# A nanobody against soluble cytochrome b562

The target is soluble cytochrome b562 from Bowmanella. Its site is largely helical, combining several acidic side chains with lysines, glutamines and small nonpolar patches.

Target sequence: MCNKWLKQGLCAVLMVSATSALADARPDHYQGQQADSLEQAMTNLVSYNAKLKTVLAKSSLSLEDMAHIHELTYSLENALQRLDVELDSLAATLEEVHIGSEKAQSEQVKSQGQKYLKHAETLLQSGR

Starting nanobody: EVQLVESGGGLVQAGGSLRLSCVASGISISLRNLAWYRQPPGNERDWVATIDIYEDTYADSVKGRFTVSRDNAKNTLYLQMNSLEPEDTATYYCWDANRKIWGQGTLVTVSS

Folding the sequences together gives this model.
Amino acid sequence: MCNKWLKQGLCAVLMVSATSALADARPDHYQGQQADSLEQAMTNLVSYNAKLKTVLAKSSLSLEDMAHIHELTYSLENALQRLDVELDSLAATLEEVHIGSEKAQSEQVKSQGQKYLKHAETLLQSGR
Amino acid sequence: EVQLVESGGGLVQAGGSLRLSCVASGISISLRNLAWYRQPPGNERDWVATIDIYEDTYADSVKGRFTVSRDNAKNTLYLQMNSLEPEDTATYYCWDANRKIWGQGTLVTVSS
């Protein structure tokens, strides 16, 4: 959905934070929860989605609720941006396996294939 | 239009060192999977090294002698080649596996 878009500075940082009047004189006060790995990104999605679900379950949303949702979106965007990076990395690693297999390059196939499987397991386990 | 442009190739004596550069345009190299390949004269392109968000990996023939790295501020991928051997003679290419884009290549010749 946002792989190329996120990487080209049109990412959520530009799309969401650059034009907000709510980002008055202190645009750096809230950065949201960072995600520095696939595991952390998946964990953050689960936890912050649960918080978002709770707020959205209200029959109406106050200005305070809007501010809370706004803060939650920073953490969710960080997790989604990391997930996009991780999926791109898995796809690129798999492409190396593909190339190596076409050229019968056993070292490349084993090296990149084992790397792909190791990191893909995190995604598969999180999806259970 | 995404482009990868290699430079830094040349003639070097066995045992010497070279650093190759691959400057990217139209795309940020930050957190991206990038690789070096080489094509010896009259042969197919062979994988040399990969840099990604996991760990750098190398073909056995270059382990301990070659190091891949990147400078995000310069949008540049590097290949540091030490203890060069005549068998390292090749045209070196950088590769972006996601976009399936090759650079133009830079020739490295190692004389004995």

All structures and outcomes here are computed predictions, plausible but untested by experiment. Numbering is sequential along each chain, and residues belong to the nanobody unless assigned to the target. Each mutant is made from and compared with the reference, the best design so far.

## The CDR loops and the target helices

Mutant 1 combines Asp52Glu, Ile53His and Ala97Arg. Asp52 forms a salt bridge with target Lys115, Ile53 rests against target Val85, Glu86 and Ser89, and Ala97 meets target Ala92 and Glu95. Computed binding goes down sharply. No reliable pose emerges, perhaps because the larger side chains crowd the helices.

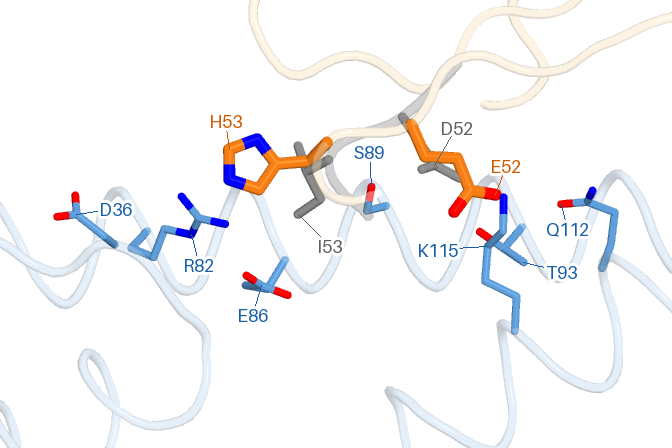
Ile53His and Asp52Glu overlaid on the reference pose, with old side chains gray, new ones orange and target residues, including Glu86 and Lys115, blue. Dashes in these pictures mark polar contacts in a single prediction; the text counts only contacts that most of the models share.

Mutant 2 carries Gly26Gln, Ala35His and Asn98Leu. Gly26 has no stable contact, Ala35 grazes target Glu96, and Asn98 hydrogen-bonds to the backbone of target Asp88. Predicted affinity is much lower. The pose is uncertain, but leucine cannot make that side-chain bond, and histidine may not fit alanine's space.

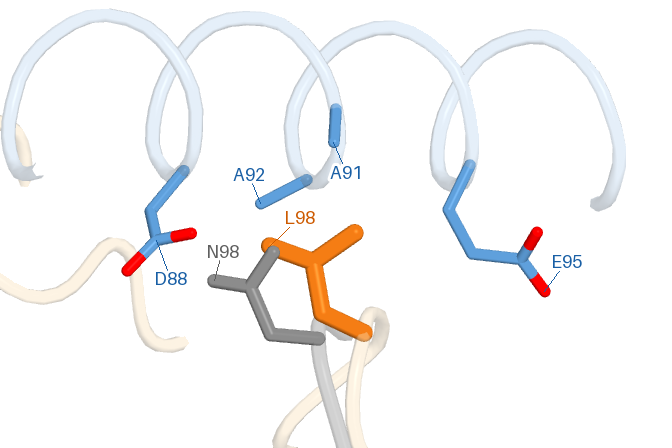
Asn98Leu overlaid on the reference pose, beside target Asp88 and Ala92.

Mutant 3 introduces Leu31Trp, Tyr54Leu and Lys100His. Leu31 touches target Val85, Tyr54 hydrogen-bonds to target Glu86 and leans on target His119, and Lys100 brushes target Glu95. The mutant is far inferior by the score. Its contacts are unresolved, though losing tyrosine's ring and hydroxyl plausibly contributes.

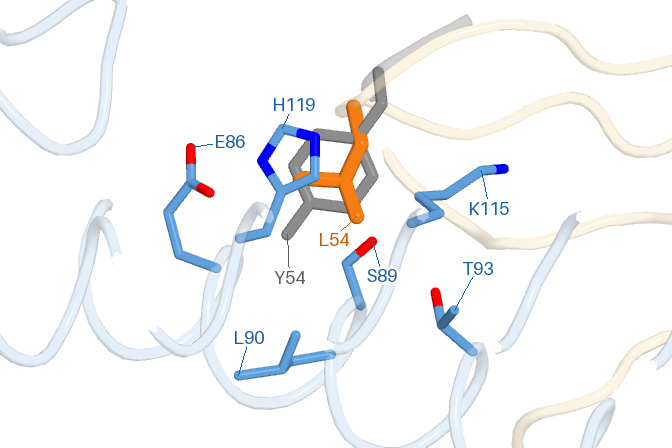
Tyr54Leu near target Glu86 and His119.

Mutant 4 makes Asn33Gly, Thr50Trp and Trp95Tyr. Asn33 hydrogen-bonds to target Ser89 and Thr93, Thr50 skims target Gln112 and Lys115, and Trp95 hydrogen-bonds to target Glu96 while covering target Ile99. Computed binding falls steeply. The nanobody cannot be placed reliably; a bulky residue at 50 may hold the surfaces apart.

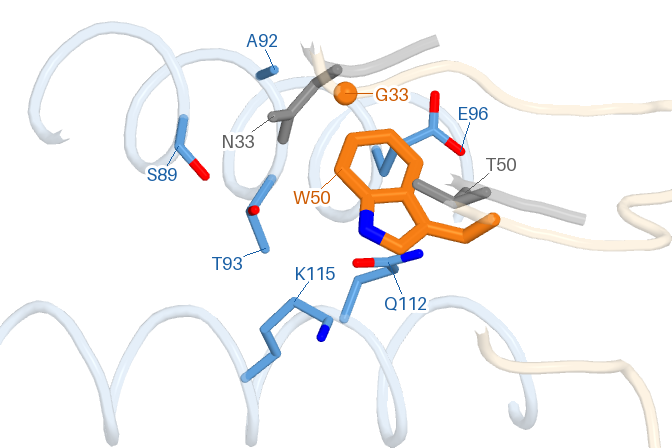
Thr50Trp and Asn33Gly with target Ser89, Thr93 and Gln112.

Mutant 5 has Ser28Thr, Tyr54Phe and Thr57Asp. Ser28 lacks a regular partner, Tyr54 bonds to target Glu86, and Thr57 hydrogen-bonds to target Gln112 and Lys115. Predicted affinity is lower. With no dependable pose, phenylalanine's missing hydroxyl and disturbed bonding at 57 are both possible causes.

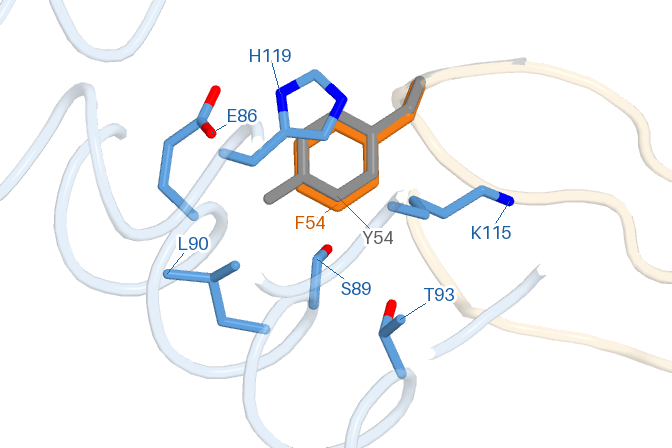
Tyr54Phe beside target Glu86 and His119.

In mutant 6, Ser28Glu accompanies Asp52Ser and Ala97Met, which replace residues touching target Lys115 and Ala92, respectively. Computed binding goes far down. The arrangement is unclear, but serine cannot keep the salt bridge, and methionine may be too large.

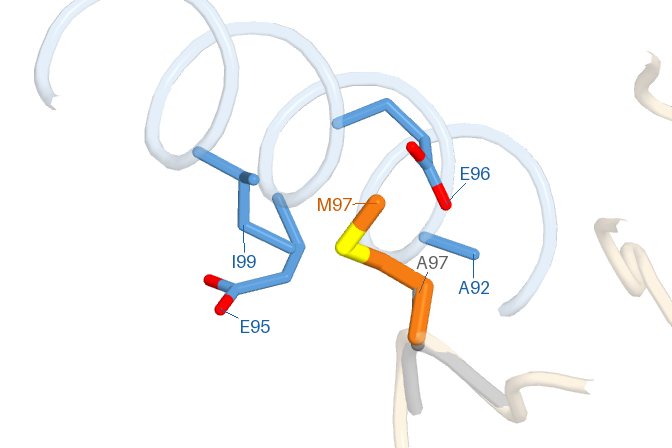
Ala97Met overlaid on the reference pose, near target Ala92, Glu95 and Glu96.

Mutant 7 joins Gly26Ser to Ile53Ser and Tyr54Thr, altering the CDR2 pair that spans target Val85, Glu86, Ser89 and His119. By the score it is greatly inferior. No pose is convincing, and the shorter side chains probably leave this surface uncovered.

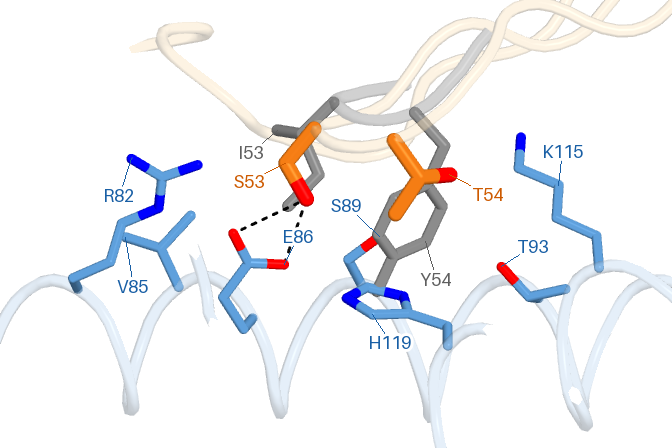
Ile53Ser and Tyr54Thr with target Val85, Glu86 and His119.

Mutant 8 contains Arg32Leu, Tyr54Lys and Asn98Asp. Arg32 makes no lasting contact, while Tyr54 bonds to target Glu86 and Asn98 to target Asp88. Predicted affinity is far lower. The geometry is unresolved; lysine might pair with target Glu86, but it lacks a ring, and Asp98 may repel target Asp88.

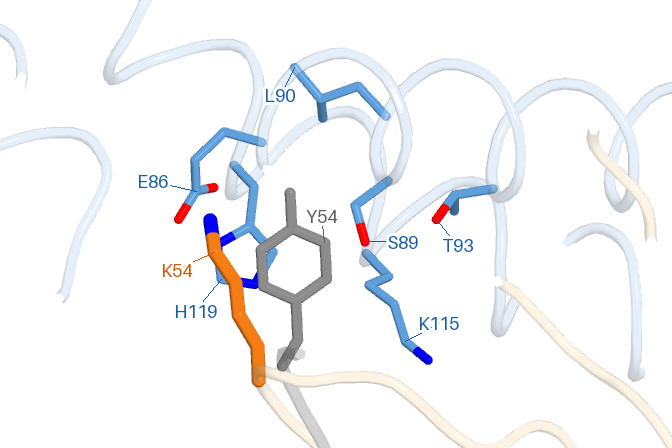
Tyr54Lys overlaid on the reference pose, near target Glu86 and Lys115.

Mutant 9 brings Tyr54Trp, Glu55Gly and Asn98Arg. The old residues hydrogen-bond to target Glu86, Lys115 and Asp88, respectively, with Glu55 using its backbone. Computed binding is essentially unchanged, so the starting design remains the reference. Trp54 bonds to target Glu86 and His119 and reaches target Leu90, while Arg98 forms a salt bridge with target Asp88. These gains may be offset as Gly55 loses hold of target Lys115 and Asn33 leaves target Ser89.

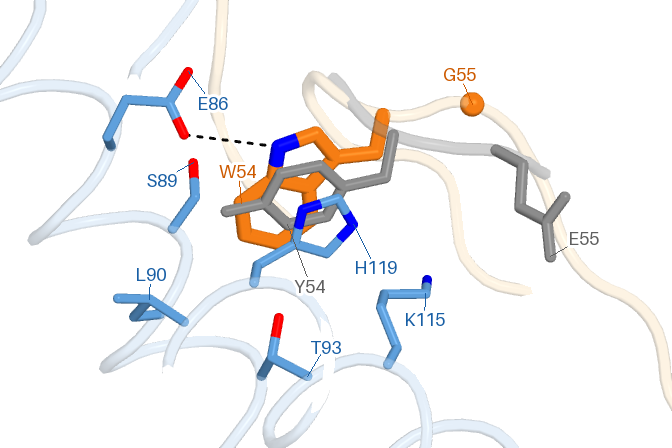
Tyr54Trp and Glu55Gly among target Glu86, Leu90, Lys115 and His119.

Mutant 10 applies Asp52Thr, Ile53Tyr and Asn98Gln to residues contacting target Lys115, Val85 and Asp88, respectively. Predicted affinity is markedly lower. No trustworthy pose results, but the lost charge at 52 and added bulk at 53 are likely liabilities.

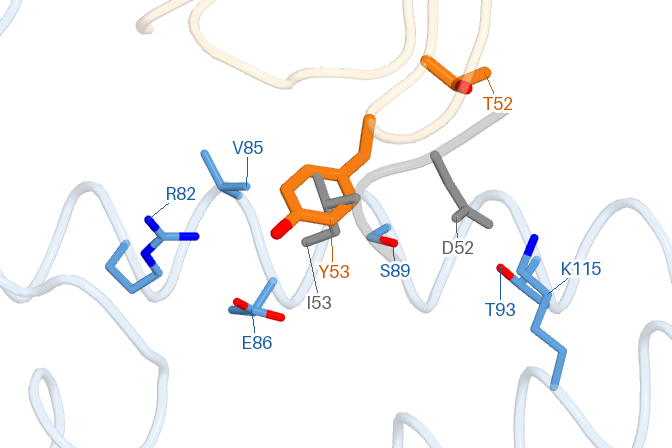
Ile53Tyr and Asp52Thr with target Val85, Ser89 and Lys115.

Mutant 11 combines Gly26Ala, Tyr54Ser and Ala97Leu. Gly26 has no partner, Tyr54 meets target Glu86 and His119, and Ala97 adjoins target Ala92. Computed binding drops heavily. Placement is uncertain; serine may be too short to replace tyrosine, and leucine too big to replace alanine.

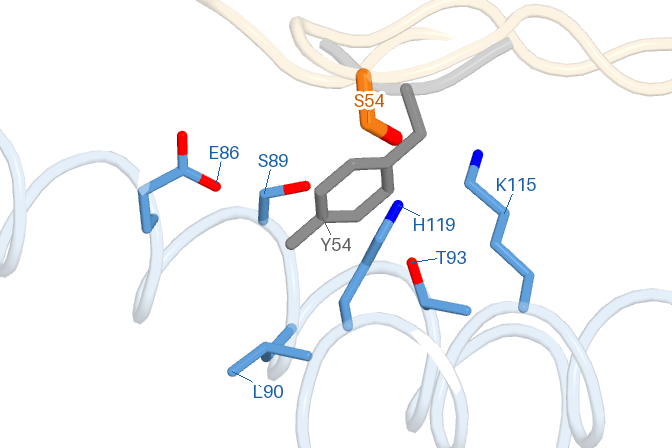
Tyr54Ser near target Glu86 and His119.

Mutant 12 carries Leu31Phe, Asp52Ala and Arg99Gln. Leu31 lies against target Val85, Asp52 pairs with target Lys115, and Arg99 has no consistent contact. It is far inferior by the score. Although the pose is unreliable, every mutant replacing Asp52 has fared badly, suggesting that its charge and reach matter.

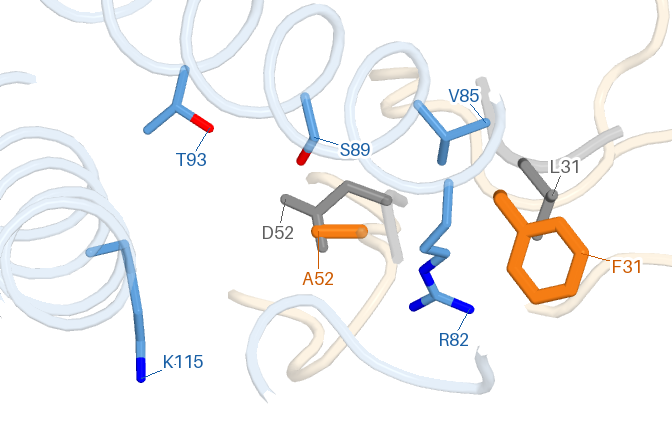
Asp52Ala and Leu31Phe with target Val85 and Lys115.

Mutant 13 introduces Leu31Asn, Asn33Val and Tyr54Trp. Leu31 touches target Val85, Asn33 bonds to target Ser89 and Thr93, and Tyr54 bonds to target Glu86. Predicted affinity is higher, and this mutant becomes the reference.

Asn31 still meets target Val85, and Val33 gives up hydrogen bonding but fits against target Ser89, Ala92 and Glu96. Trp54 keeps the bond to target Glu86 and spreads across target Ser89, Leu90, Lys115 and His119. Tryptophan's broad ring and hydrogen-bond donor seem suited to this mixed surface. However, mutant 9 also has Trp54 and gains nothing overall, so the accompanying mutations appear to matter.

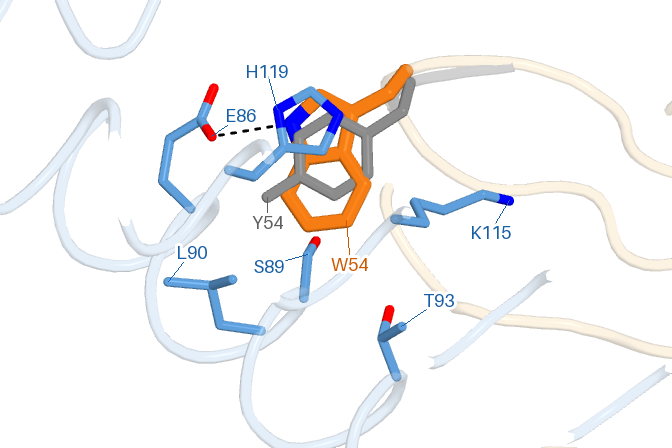
Tyr54Trp among target Glu86, Ser89, Leu90, Lys115 and His119.

## CDR3 and the surface around target Glu95

Mutant 14 adds Ala59Val, Trp95Arg and Lys100Arg. In the reference, Ala59 grazes target Glu107, Trp95 lies over target Glu95, Glu96 and Ile99, and Lys100 forms a salt bridge with target Glu95. Computed binding goes up, and all three mutations pass into the reference.

Arg95 forms salt bridges with target Glu95 and Glu96, Arg100 preserves the bridge to target Glu95, and Val59 sits against target Glu107. Framework Tyr37 also regains a hydrogen bond to target Glu96. A positive charge probably suits the adjacent glutamates better than a neutral ring, although no mutation is tested alone.

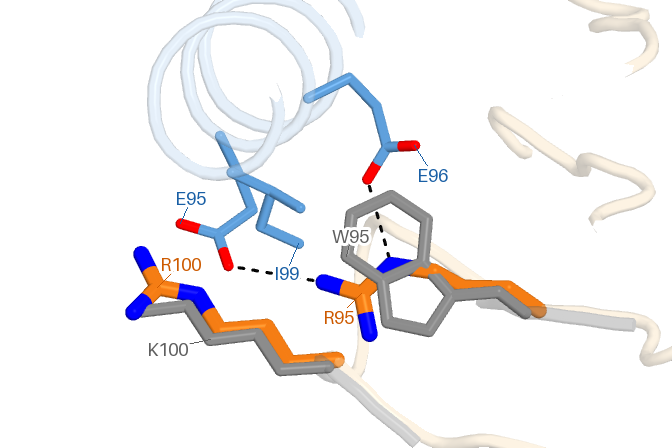
Trp95Arg and Lys100Arg with target Glu95, Glu96 and Ile99.

Mutant 15 makes Val33Tyr, Ala97Arg and Asn98Ile, replacing residues that all touch target Ala92. Predicted affinity is much lower. No clear pose is found, possibly because tyrosine and arginine overfill a closely fitted region.

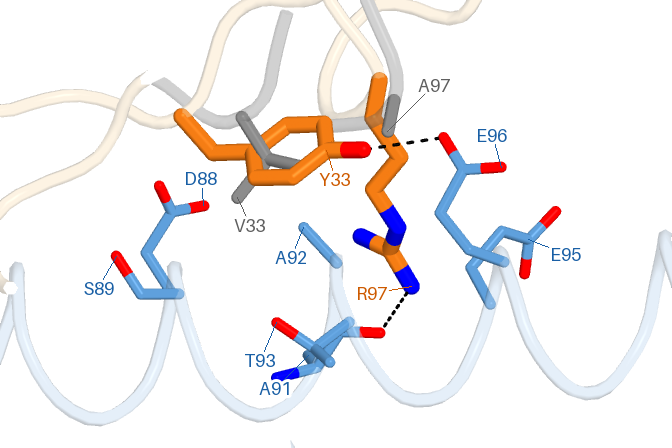
Val33Tyr and Ala97Arg around target Ser89, Ala92 and Glu96.

Mutant 16 has Glu55Leu, Arg95Leu and Arg100Leu. The backbone of Glu55 bonds to target Lys115, and the arginines between them pair with target Glu95 and Glu96. Computed binding goes down. Leu55 retains the backbone bond, Leu95 only brushes target Ile99, and Leu100 still touches target Glu95. The lost salt bridges are the likeliest cause.

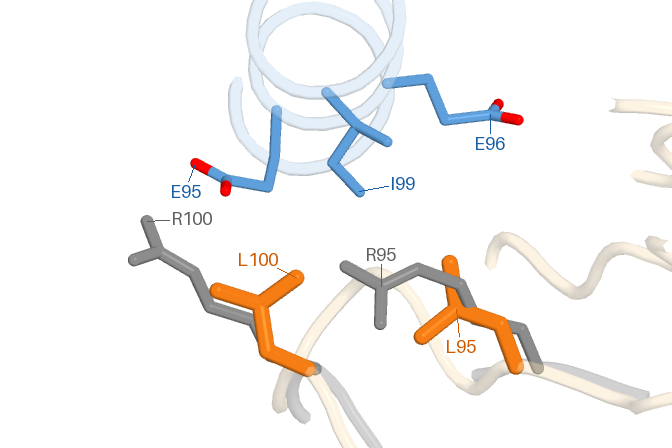
Arg95Leu and Arg100Leu beside target Glu95, Glu96 and Ile99.

## The whole interface

The best design is mutant 14, carrying Leu31Asn, Asn33Val, Tyr54Trp, Ala59Val, Trp95Arg and Lys100Arg. Its predicted affinity is far higher than the starting design's, and its interface is modelled with moderate confidence.

Final sequence: EVQLVESGGGLVQAGGSLRLSCVASGISISNRVLAWYRQPPGNERDWVATIDIWEDTYVDSVKGRFTVSRDNAKNTLYLQMNSLEPEDTATYYCRDANRRIWGQGTLVTVSS

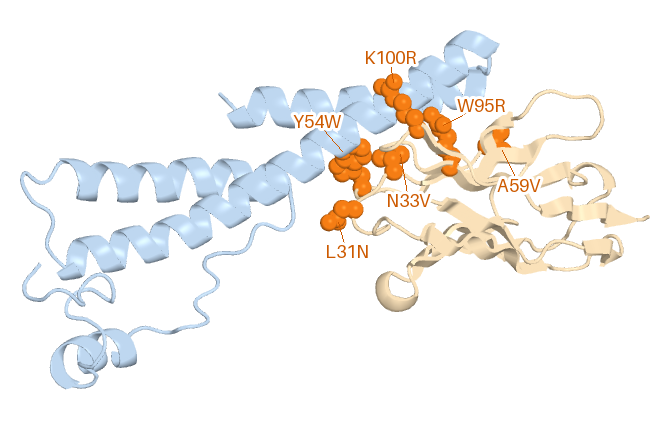
The final complex, with the target pale blue, the nanobody pale orange and side chains that differ from the start as orange spheres.

The predictions favor a large aromatic hydrogen-bond donor at 54, facing target Glu86, Leu90 and His119, and arginines at 95 and 100 for the acidic patch at target Glu95 and Glu96. They favor keeping Asp52 and Thr57 against target Lys115, and Ile53 against target Val85. Compact Val33 and Ala97 appear to suit the close approach to target Ala92, while Tyr37, Trp47 and Val59 cover the region of target Glu107 and Gln108.

Because mutations come in groups, each preference is an inference. The predictions argue against bulky residues at 33, 50 or 97, nonaromatic residues at 54, replacing Asp52 or Ile53, and removing the positive charges at 95 and 100.